Side-chain edits in a minibinder against a DUF600 family protein

The target was a DUF600 family protein, with this sequence: MTDNTPYLVKQGELQEEAAKWLYYNLPEQGWESCYMEYRQAGPIAEAVVRCTMTDGNVEPISPPSKLIDALMNLRDQMATLGKGAWLSMTLDINKAGKYHYTFNYDERPKWLGDVLDEVYVKDLQKYPRPAEAIPDWYPVSNG

The starting minibinder had this sequence: SEEEAKKKMRALGNKILKENPDKIDMITFTMNIAPDPDEPDFGALILTVLSGGLEEEFIEKYPKQ

Backbone model:
């Protein structure tokens, strides 16, 4: 009898909240689109935000801390399905406020610098995955 | 250079995490390359450490190539 409507509603609300934090951190005008990459494993995260301006320039943006908080909450919520937490995501948003997310569960993130295997181990301990959902490359013990 | 700054900040983040087991809530690396109007030839990387409700920032500037 139970369907996933409450889960999908919670996910949708958290996605909208994060998108709003990004959107309202941008100038009121002068930009066309914004692209965010966010990746996390255990206690380590990276965020990169670039905004395409109306003059064609691409400007980096510092994400507000509340945006990072919202993405951590979204990650926690999405992990409640028991399939683990996604390791990276993208968020595209335009000046009309329309947004689109992608989520990556299975591929090693393209970190700006090397991360310790222990962050992946800690992440799996907090957000368990079925054995068949653990990628072959994923460290399951500290090296 | 930008690559040296990335390496330095990653090494700092890894060191903080290793030296403070179970005390670190989050370490976030932010690529903030927006130009400072006073220093247009420099980019910046920001490492933010969250522990016990407190936040500390480390900033590494680098000359653009």
């Amino acid at each position: 009898m139970t369907d996933n409507t409450p889960y999908l509603v919670k996910q949708g609300e958290l996605q909208e909240e994060a998108a709003k934090w990004l959107y309202y951190n941008l100038p009121e005008q002068g930009w066309e689109s914004c692209y965010m990459e966010y990746r996390q494993a255990g206690p380590i995260a990276e965020a990169v935000v670039r905004c395409t301006m109306t003059d064609g320039n691409v400007e980096p943006i510092s994400p507000p801390s509340k945006l990072i908080d919202a993405l951590m909450n979204l990650r926690d919520q999405m992990a409640t399905l028991g399939k683990g937490a996604w390791l990276s995501m993208t968020l595209d948003i335009n000046k009309a406020g329309k947004y689109h997310y992608t989520f990556n569960y299975d591929e090693r993130p393209k970190w700006l610098g090397d991360v310790l295997d222990e962050v992946y181990v800690k992440d799996l301990q907090k957000y368990p995955r079925p054995a068949e959902a653990i990628p072959d490359w994923y460290p399951v013990s500290n090296g | 250079s930008e690559e040296e700054a990335k390496k330095k900040m990653r090494a700092l983040g890894n060191k903080i995490l290793k030296e403070n087991p179970d005390k670190i809530d989050m370490i976030t690396f932010t690529m903030n390359i927006a130009p400072d109007p006073d220093e247009p030839d420099f980019g910046a990387l920001i490492l933010t450490v969250l522990s016990g409700g407190l936040e500390e920032e480390f900033i590494e500037k680098y000359p653009k190539q």

All structures and binding outcomes described here were computed, and none was measured.

The first trial was R10K+M26Y. In the starting design, the initial baseline, R10 on the binder's first helix formed a salt bridge with target E46, lay against G113 and D114, and hydrogen-bonded to the D114 backbone. M26, on the binder's first strand, touched target P43 and M72. Given these edits, the binder was predicted to bind worse. No reliable pose emerged, so the cause was uncertain: lysine may have lacked arginine's reach, or tyrosine may have been too bulky.

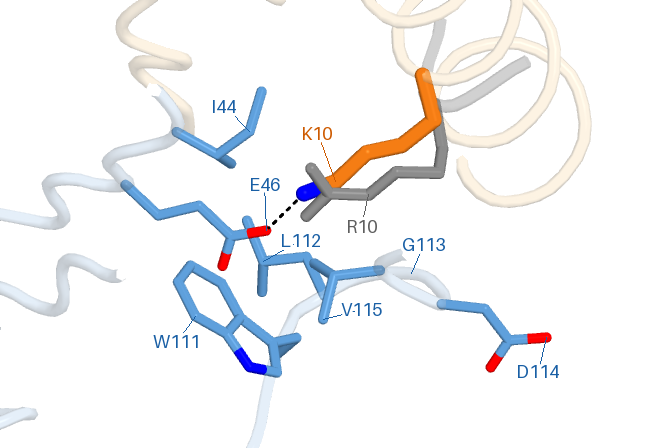
R10K near target E46, G113 and D114, with the old side chain in gray, the new one in orange and target residues in blue. Here and below, any dashes link polar atoms that lie close in one sampled model; a bond that most other predictions lack is treated as absent in the text.

The second trial, L17A+M26F, changed a helix leucine that rested on target P43 and I44, along with the methionine that shared P43. The variant's predicted affinity came out behind the baseline's. It could not be placed on the target with confidence. Alanine probably left a hydrophobic patch uncovered, and a rigid ring may have fitted poorly at position 26, but the two effects could not be separated.

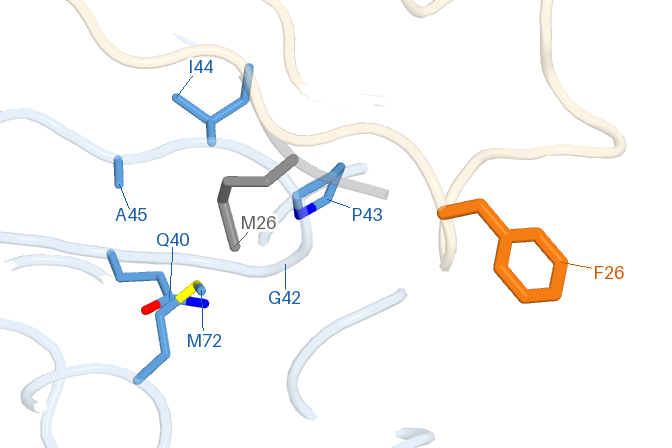
M26F laid onto the baseline pose, near target Q40, P43 and M72.

The third trial was N14H+I27K. Binder N14 touched target L116 from the helix, while I27 paired its backbone with target P43 and A45 and laid its side chain against I44. With both edits applied, modelled binding was reduced. The complex had no dependable geometry, though a charge beside nonpolar I44 was a plausible liability.

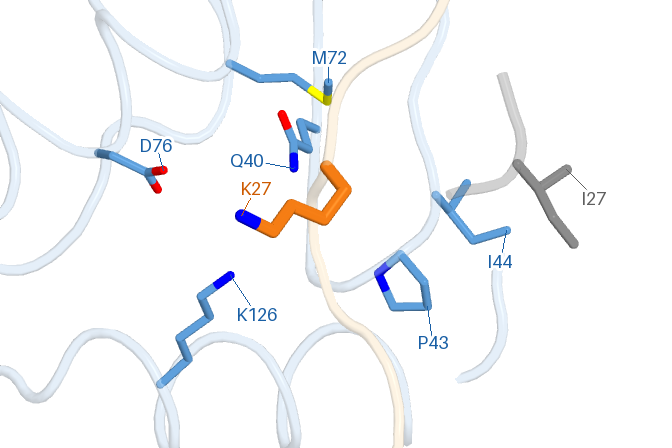
I27K laid onto the baseline pose, near target Q40, P43 and I44.

In the fourth trial, I33A+G43N, the binder's loop residue I33 had only grazed target P60, and G43 on its second strand had no lasting target contact. The computed verdict was favorable, and the variant became the baseline. A33 now sat against P60 and binder N32 met target S62, although binder F29 lost target I44, and M31 lost target L112 and its backbone bond to A47. The smaller alanine may have let the loop settle closer. N43 made no lasting contact either, so any contribution was probably indirect, perhaps a steadier strand.

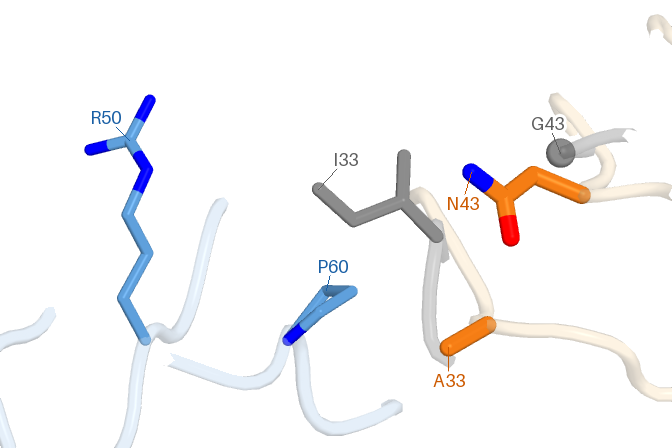
I33A+G43N, with target R50 and P60.

The fifth trial, M31Q, replaced a first-strand methionine that by then only brushed target A47, I61 and S62. The variant showed essentially unchanged predicted binding and was not kept. Q31 hydrogen-bonded to target R50 and lay against P60. In this setting, the new bond may only have repaid the cost of taking water away from the polar groups.

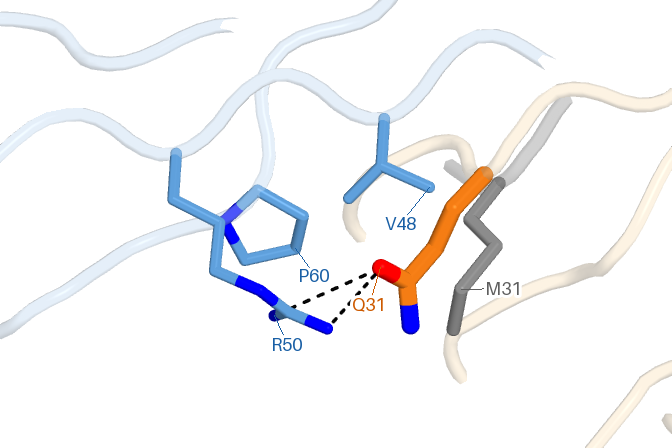
M31Q beside target V48, R50 and P60.

The sixth trial, I24P+A33S, altered two binder loop residues: I24 had skimmed target P43, and A33 had rested on target P60. With these edits the binder was expected to bind far worse. No trustworthy pose was available to explain this. Proline may have strained its loop, or serine's hydroxyl may have suited the nonpolar ring of P60 poorly.

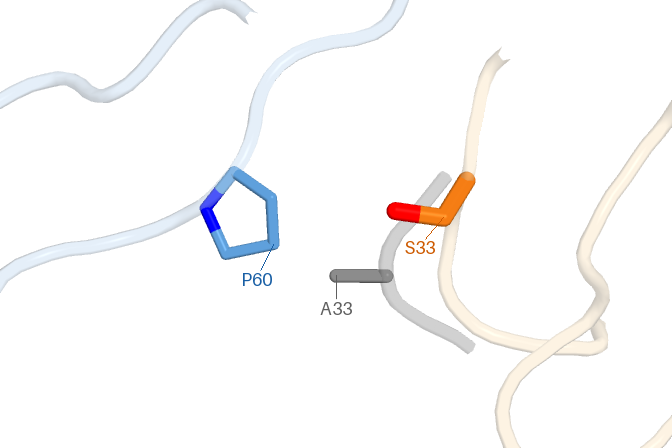
A33S laid onto the baseline pose, beside target P60.

The seventh trial was T28I+L45W. T28 on the binder's first strand touched target A45, and L45 on its second strand scarcely reached target L112. Predicted affinity came out far ahead, and this variant became the baseline. I28 kept A45 and reached I68 in a target helix, while W45 lay against target V48 and L112. Elsewhere, binder M26 gained target Q40, M31 gained P60, and the A33 backbone bonded to S62, while binder R10 and N14 gave up some contacts. Both new side chains plausibly buried more nonpolar surface, but neither could be credited alone.

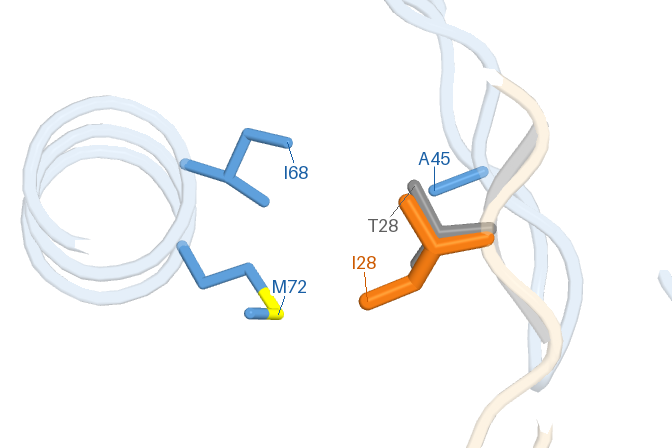
T28I among target A45, I68 and M72.

The eighth trial was N14H+I27R. Binder N14 now hydrogen-bonded to the backbone of target D114, and I27 still paired with target P43 and A45 and touched I44. Once the edits were applied, predicted binding was greatly reduced, and no convincing pose was found. As in the third trial, histidine at 14 came with a positive charge at 27, so either could have been responsible.

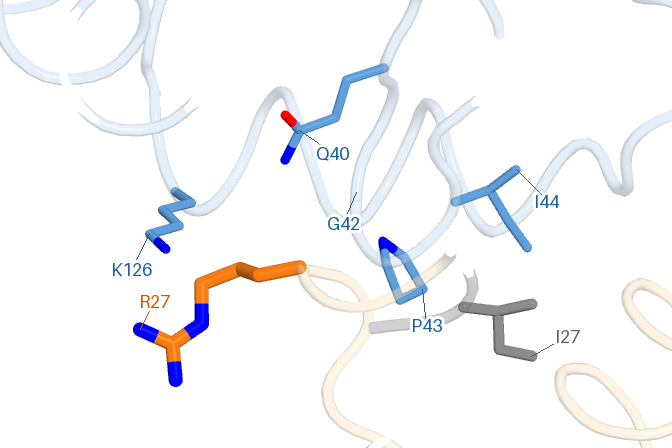
I27R laid onto the baseline pose, near target Q40, P43 and I44.

The ninth trial, I28F, enlarged the binder residue lying on target A45 and I68. The modelled verdict was unfavorable. F28 kept both partners and added target M72, but binder M26 lost its own contact with M72. The ring seemed to compete with its neighbor for space, suggesting that isoleucine, between threonine and phenylalanine in size, filled this site better than either.

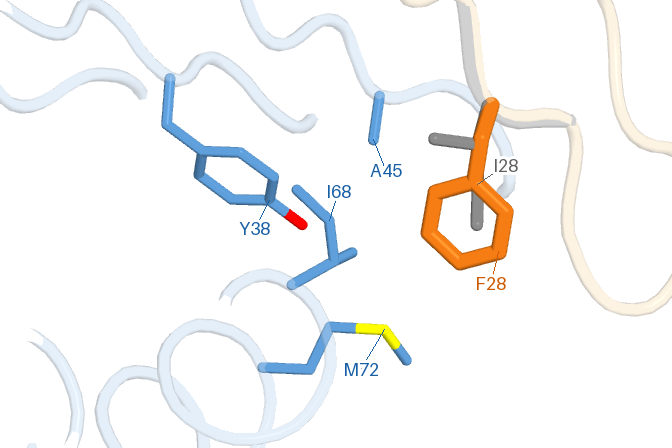
I28F among target Y38, A45, I68 and M72.

The tenth trial was R10M+F29L. Binder R10 held its salt bridge to target E46 and touched G113. F29, on the first strand, paired its backbone with target A45 and A47 and leaned on E46 and L112. The variant showed poorer predicted binding. M10 touched target I44, W111, G113 and V115 but could form no salt bridge, and L29 kept only the backbone bonds. The added nonpolar contact apparently did not make up for losing the charge pair and the ring together.

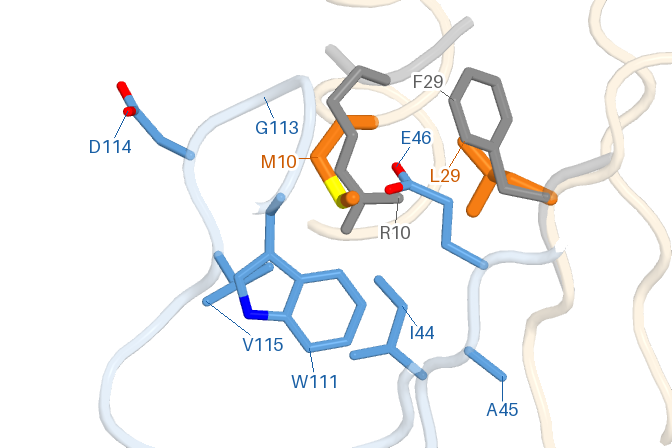
R10M+F29L near target I44, E46, W111, G113 and V115.

The eleventh trial, N43G, restored glycine on the binder's second strand, where asparagine had only grazed target P60. Given this single edit, the binder was predicted to bind far worse. G43 made no stable contact, and the effects spread: binder F29 lost target L112, W45 lost V48, and A33 lost its bond to S62, although N14 and F29 picked up L116 and I44, respectively. Glycine is flexible and a poor strand former, so N43 probably helped by holding the binder's sheet in shape. This suggested that G43N had contributed in the fourth trial.

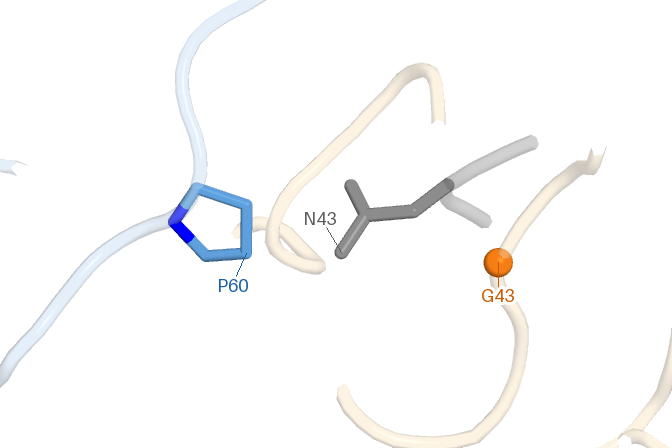
N43G, with target P60.

The twelfth trial, F29W, enlarged the binder ring that lay against target E46 and L112. Computed affinity fell behind that of the baseline. W29 kept the backbone pairing, but its side chain met target I44 instead, while binder L17 and I27 both lost I44. The indole appeared to displace residues that had already covered that surface.

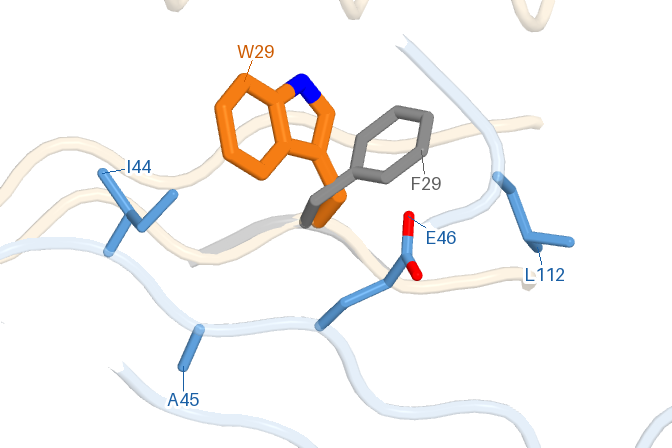
F29W among target I44, A45, E46 and L112.

In the thirteenth trial, K18R+N32D, the binder's helix lysine had barely reached target L116, and its strand asparagine had rested on target S62. With these edits in place, expected binding was reduced. Yet R18 settled against L116, and D32 added a hydrogen bond to S62. The local contacts did not explain the result, though binder F29 lost target L112, and partly burying an aspartate may have carried a cost.

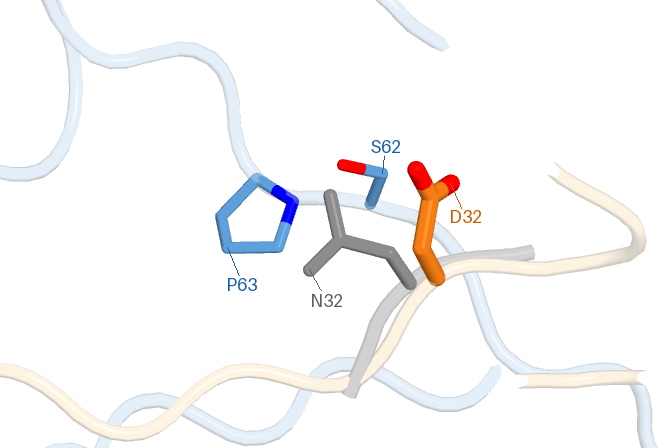
N32D beside target S62 and P63.

The fourteenth trial, M26A, shortened the binder side chain that spanned target Q40, P43 and M72. The predicted verdict was strongly unfavorable. A26 only brushed P43 and M72, binder N14 lost its bond to target D114, and F29 shifted from L112 to I44. Because this edit came alone, it pointed directly to the value of M26, whose long, flexible chain probably filled a space that a methyl group could not.

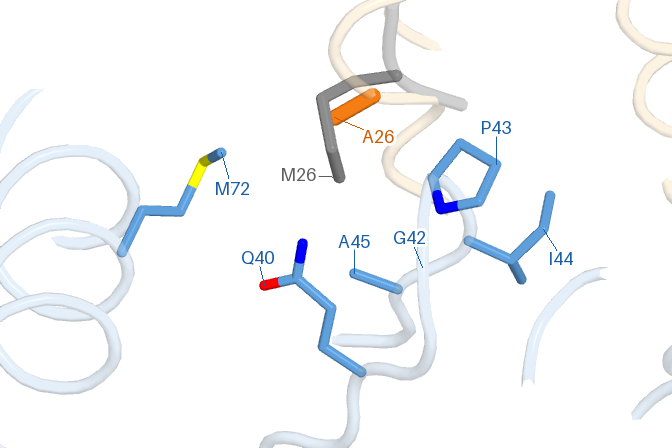
M26A among target Q40, P43, I44 and M72.

The fifteenth trial, D22S+M26Q, changed the same methionine and a binder loop aspartate that formed a salt bridge with target K122. The variant showed far poorer modelled binding. Neither new residue held a target contact, and the binder shifted: I27 lost its backbone pairing and its contact with target I44, while I24 came to rest on target P43, E118 and K122. Glutamine is about as long as methionine but polar, so position 26 may have needed hydrophobicity as well as reach. The lost salt bridge could also have contributed.

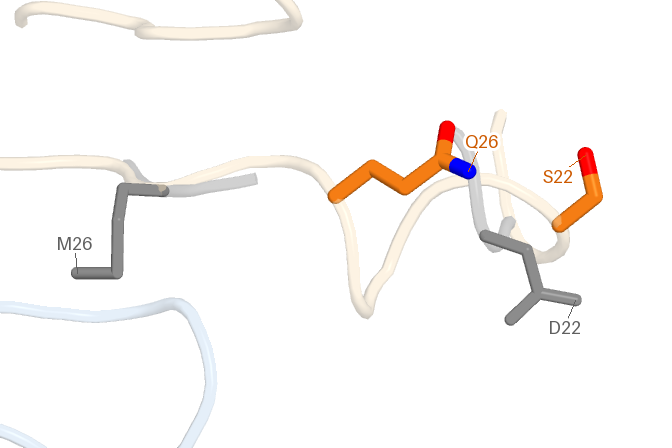
D22S+M26Q, with the baseline binder laid onto the variant's pose and no target residues drawn.

The sixteenth trial was K6H+F29A. Both binder residues touched target L112, K6 from the helix and F29 from the strand, where it also met target E46. With these edits the binder was expected to bind far worse. No reliable pose was obtained. Removing the ring may have left a cavity at the center of the interface, but histidine's share was unknown.

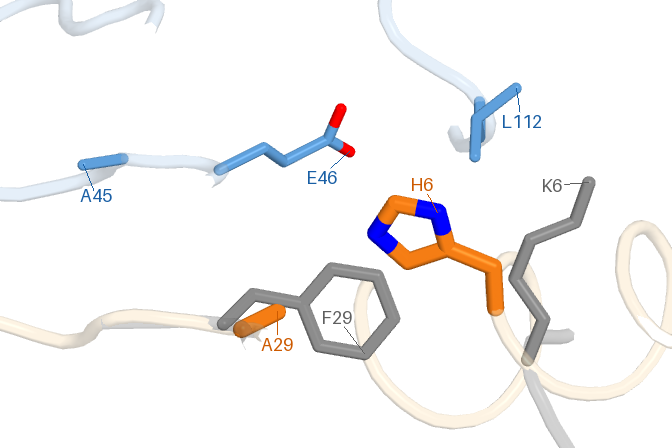
K6H+F29A, with target A45, E46 and L112.

The seventeenth trial applied M31Q to the current baseline, in which binder M31 lay against target R50 and P60. Predicted affinity came out far ahead, and the variant became the baseline. Q31 hydrogen-bonded to R50 and kept P60, while binder M26 spread onto target I44 and A45 and I27 let go of I44. An amide is a natural partner for arginine, but Q31 had made the same contacts in the fifth trial with no predicted gain. The backgrounds differed only by T28I+L45W, which may have seated the sheet so that the bond became worthwhile.

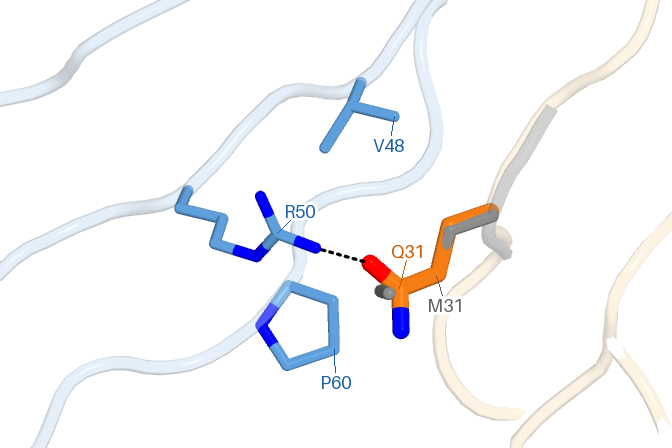
M31Q near target V48, R50 and P60.

The eighteenth trial was R10N+D22I. Binder R10 formed a salt bridge with target E46, touched I44 and G113, and bonded to the D114 backbone, while D22 paired with target K122. With the edits applied, computed binding was sharply reduced. N10 still reached G113 and D114, but I22 had no lasting contact and neither salt bridge survived. New links from binder E2 to target R50 and from the binder's P21 backbone to K122 apparently could not compensate.

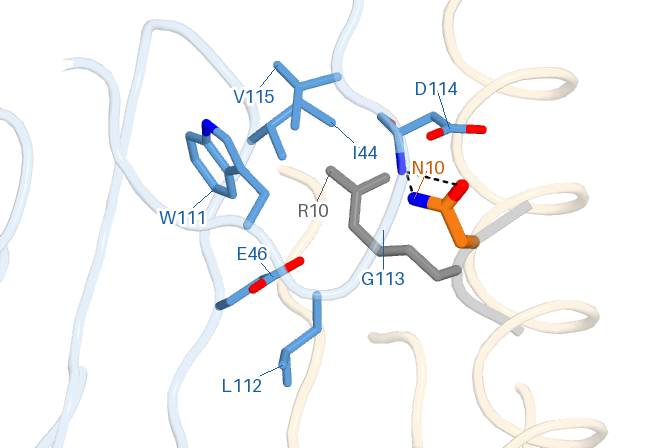
R10N near target E46, G113 and D114.

The nineteenth trial, F29D+T30G, changed the middle of the binder's first strand, where F29 lay on target E46 and L112 and T30 touched target P63. The predicted verdict was strongly unfavorable, and the variant could not be confidently positioned. Aspartate may have been repelled by E46, and glycine may have loosened the strand that paired with the target.

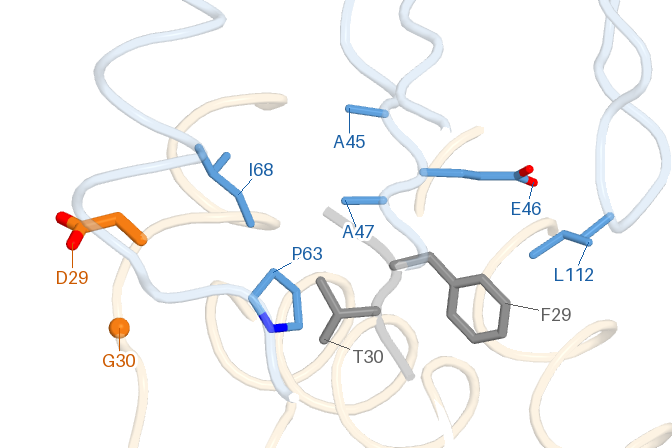
F29D+T30G laid onto the baseline pose, near target E46, P63 and L112.

The best design overall came from the seventeenth trial. It carried T28I+M31Q+I33A+G43N+L45W and was predicted to bind far better than the starting design, with a confidently modelled interface. Its sequence was: SEEEAKKKMRALGNKILKENPDKIDMIIFTQNAAPDPDEPDFNAWILTVLSGGLEEEFIEKYPKQ

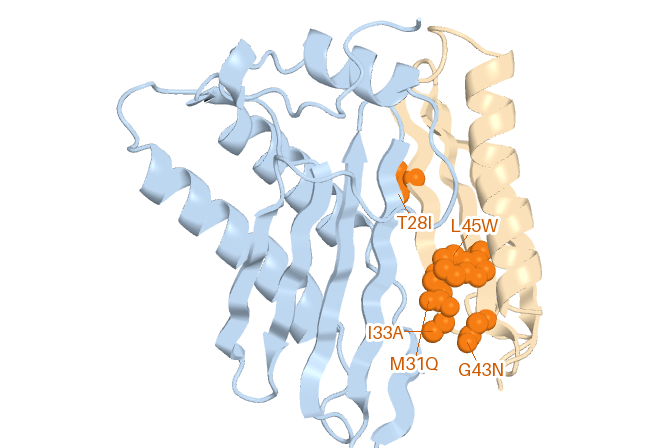
The whole final complex, with the target in pale blue, the binder in pale orange and the side chains that differ from the start as orange spheres.

Taken together, the predictions favored a binder whose strand paired with the target's, with the backbones of binder residues 27 and 29 bonded to target P43, A45 and A47. Around this pairing they favored nonpolar side chains of matched size: a long, flexible methionine at 26 for target P43 and M72, isoleucine at 28 for I68 and M72, and phenylalanine at 29 for E46 and L112. Tryptophan at 45, over target V48 and L112, and a small alanine at 33, against P60, also belonged to the favored design, although each arrived with another edit.

Around that core, the predictions favored complementary polar groups on the binder: arginine at 10 for target E46, aspartate at 22 for K122, and glutamine at 31 for R50. The first two were changed only in paired edits, and the glutamine helped only once I28 and W45 were present. The predictions disfavored larger rings at binder positions 28 and 29, a short side chain at 26, and glycine at 43, even though that position hardly met the target. Less certainly, because other edits came with them, they also disfavored rings or a polar amide at 26 and charges at 27 or 29.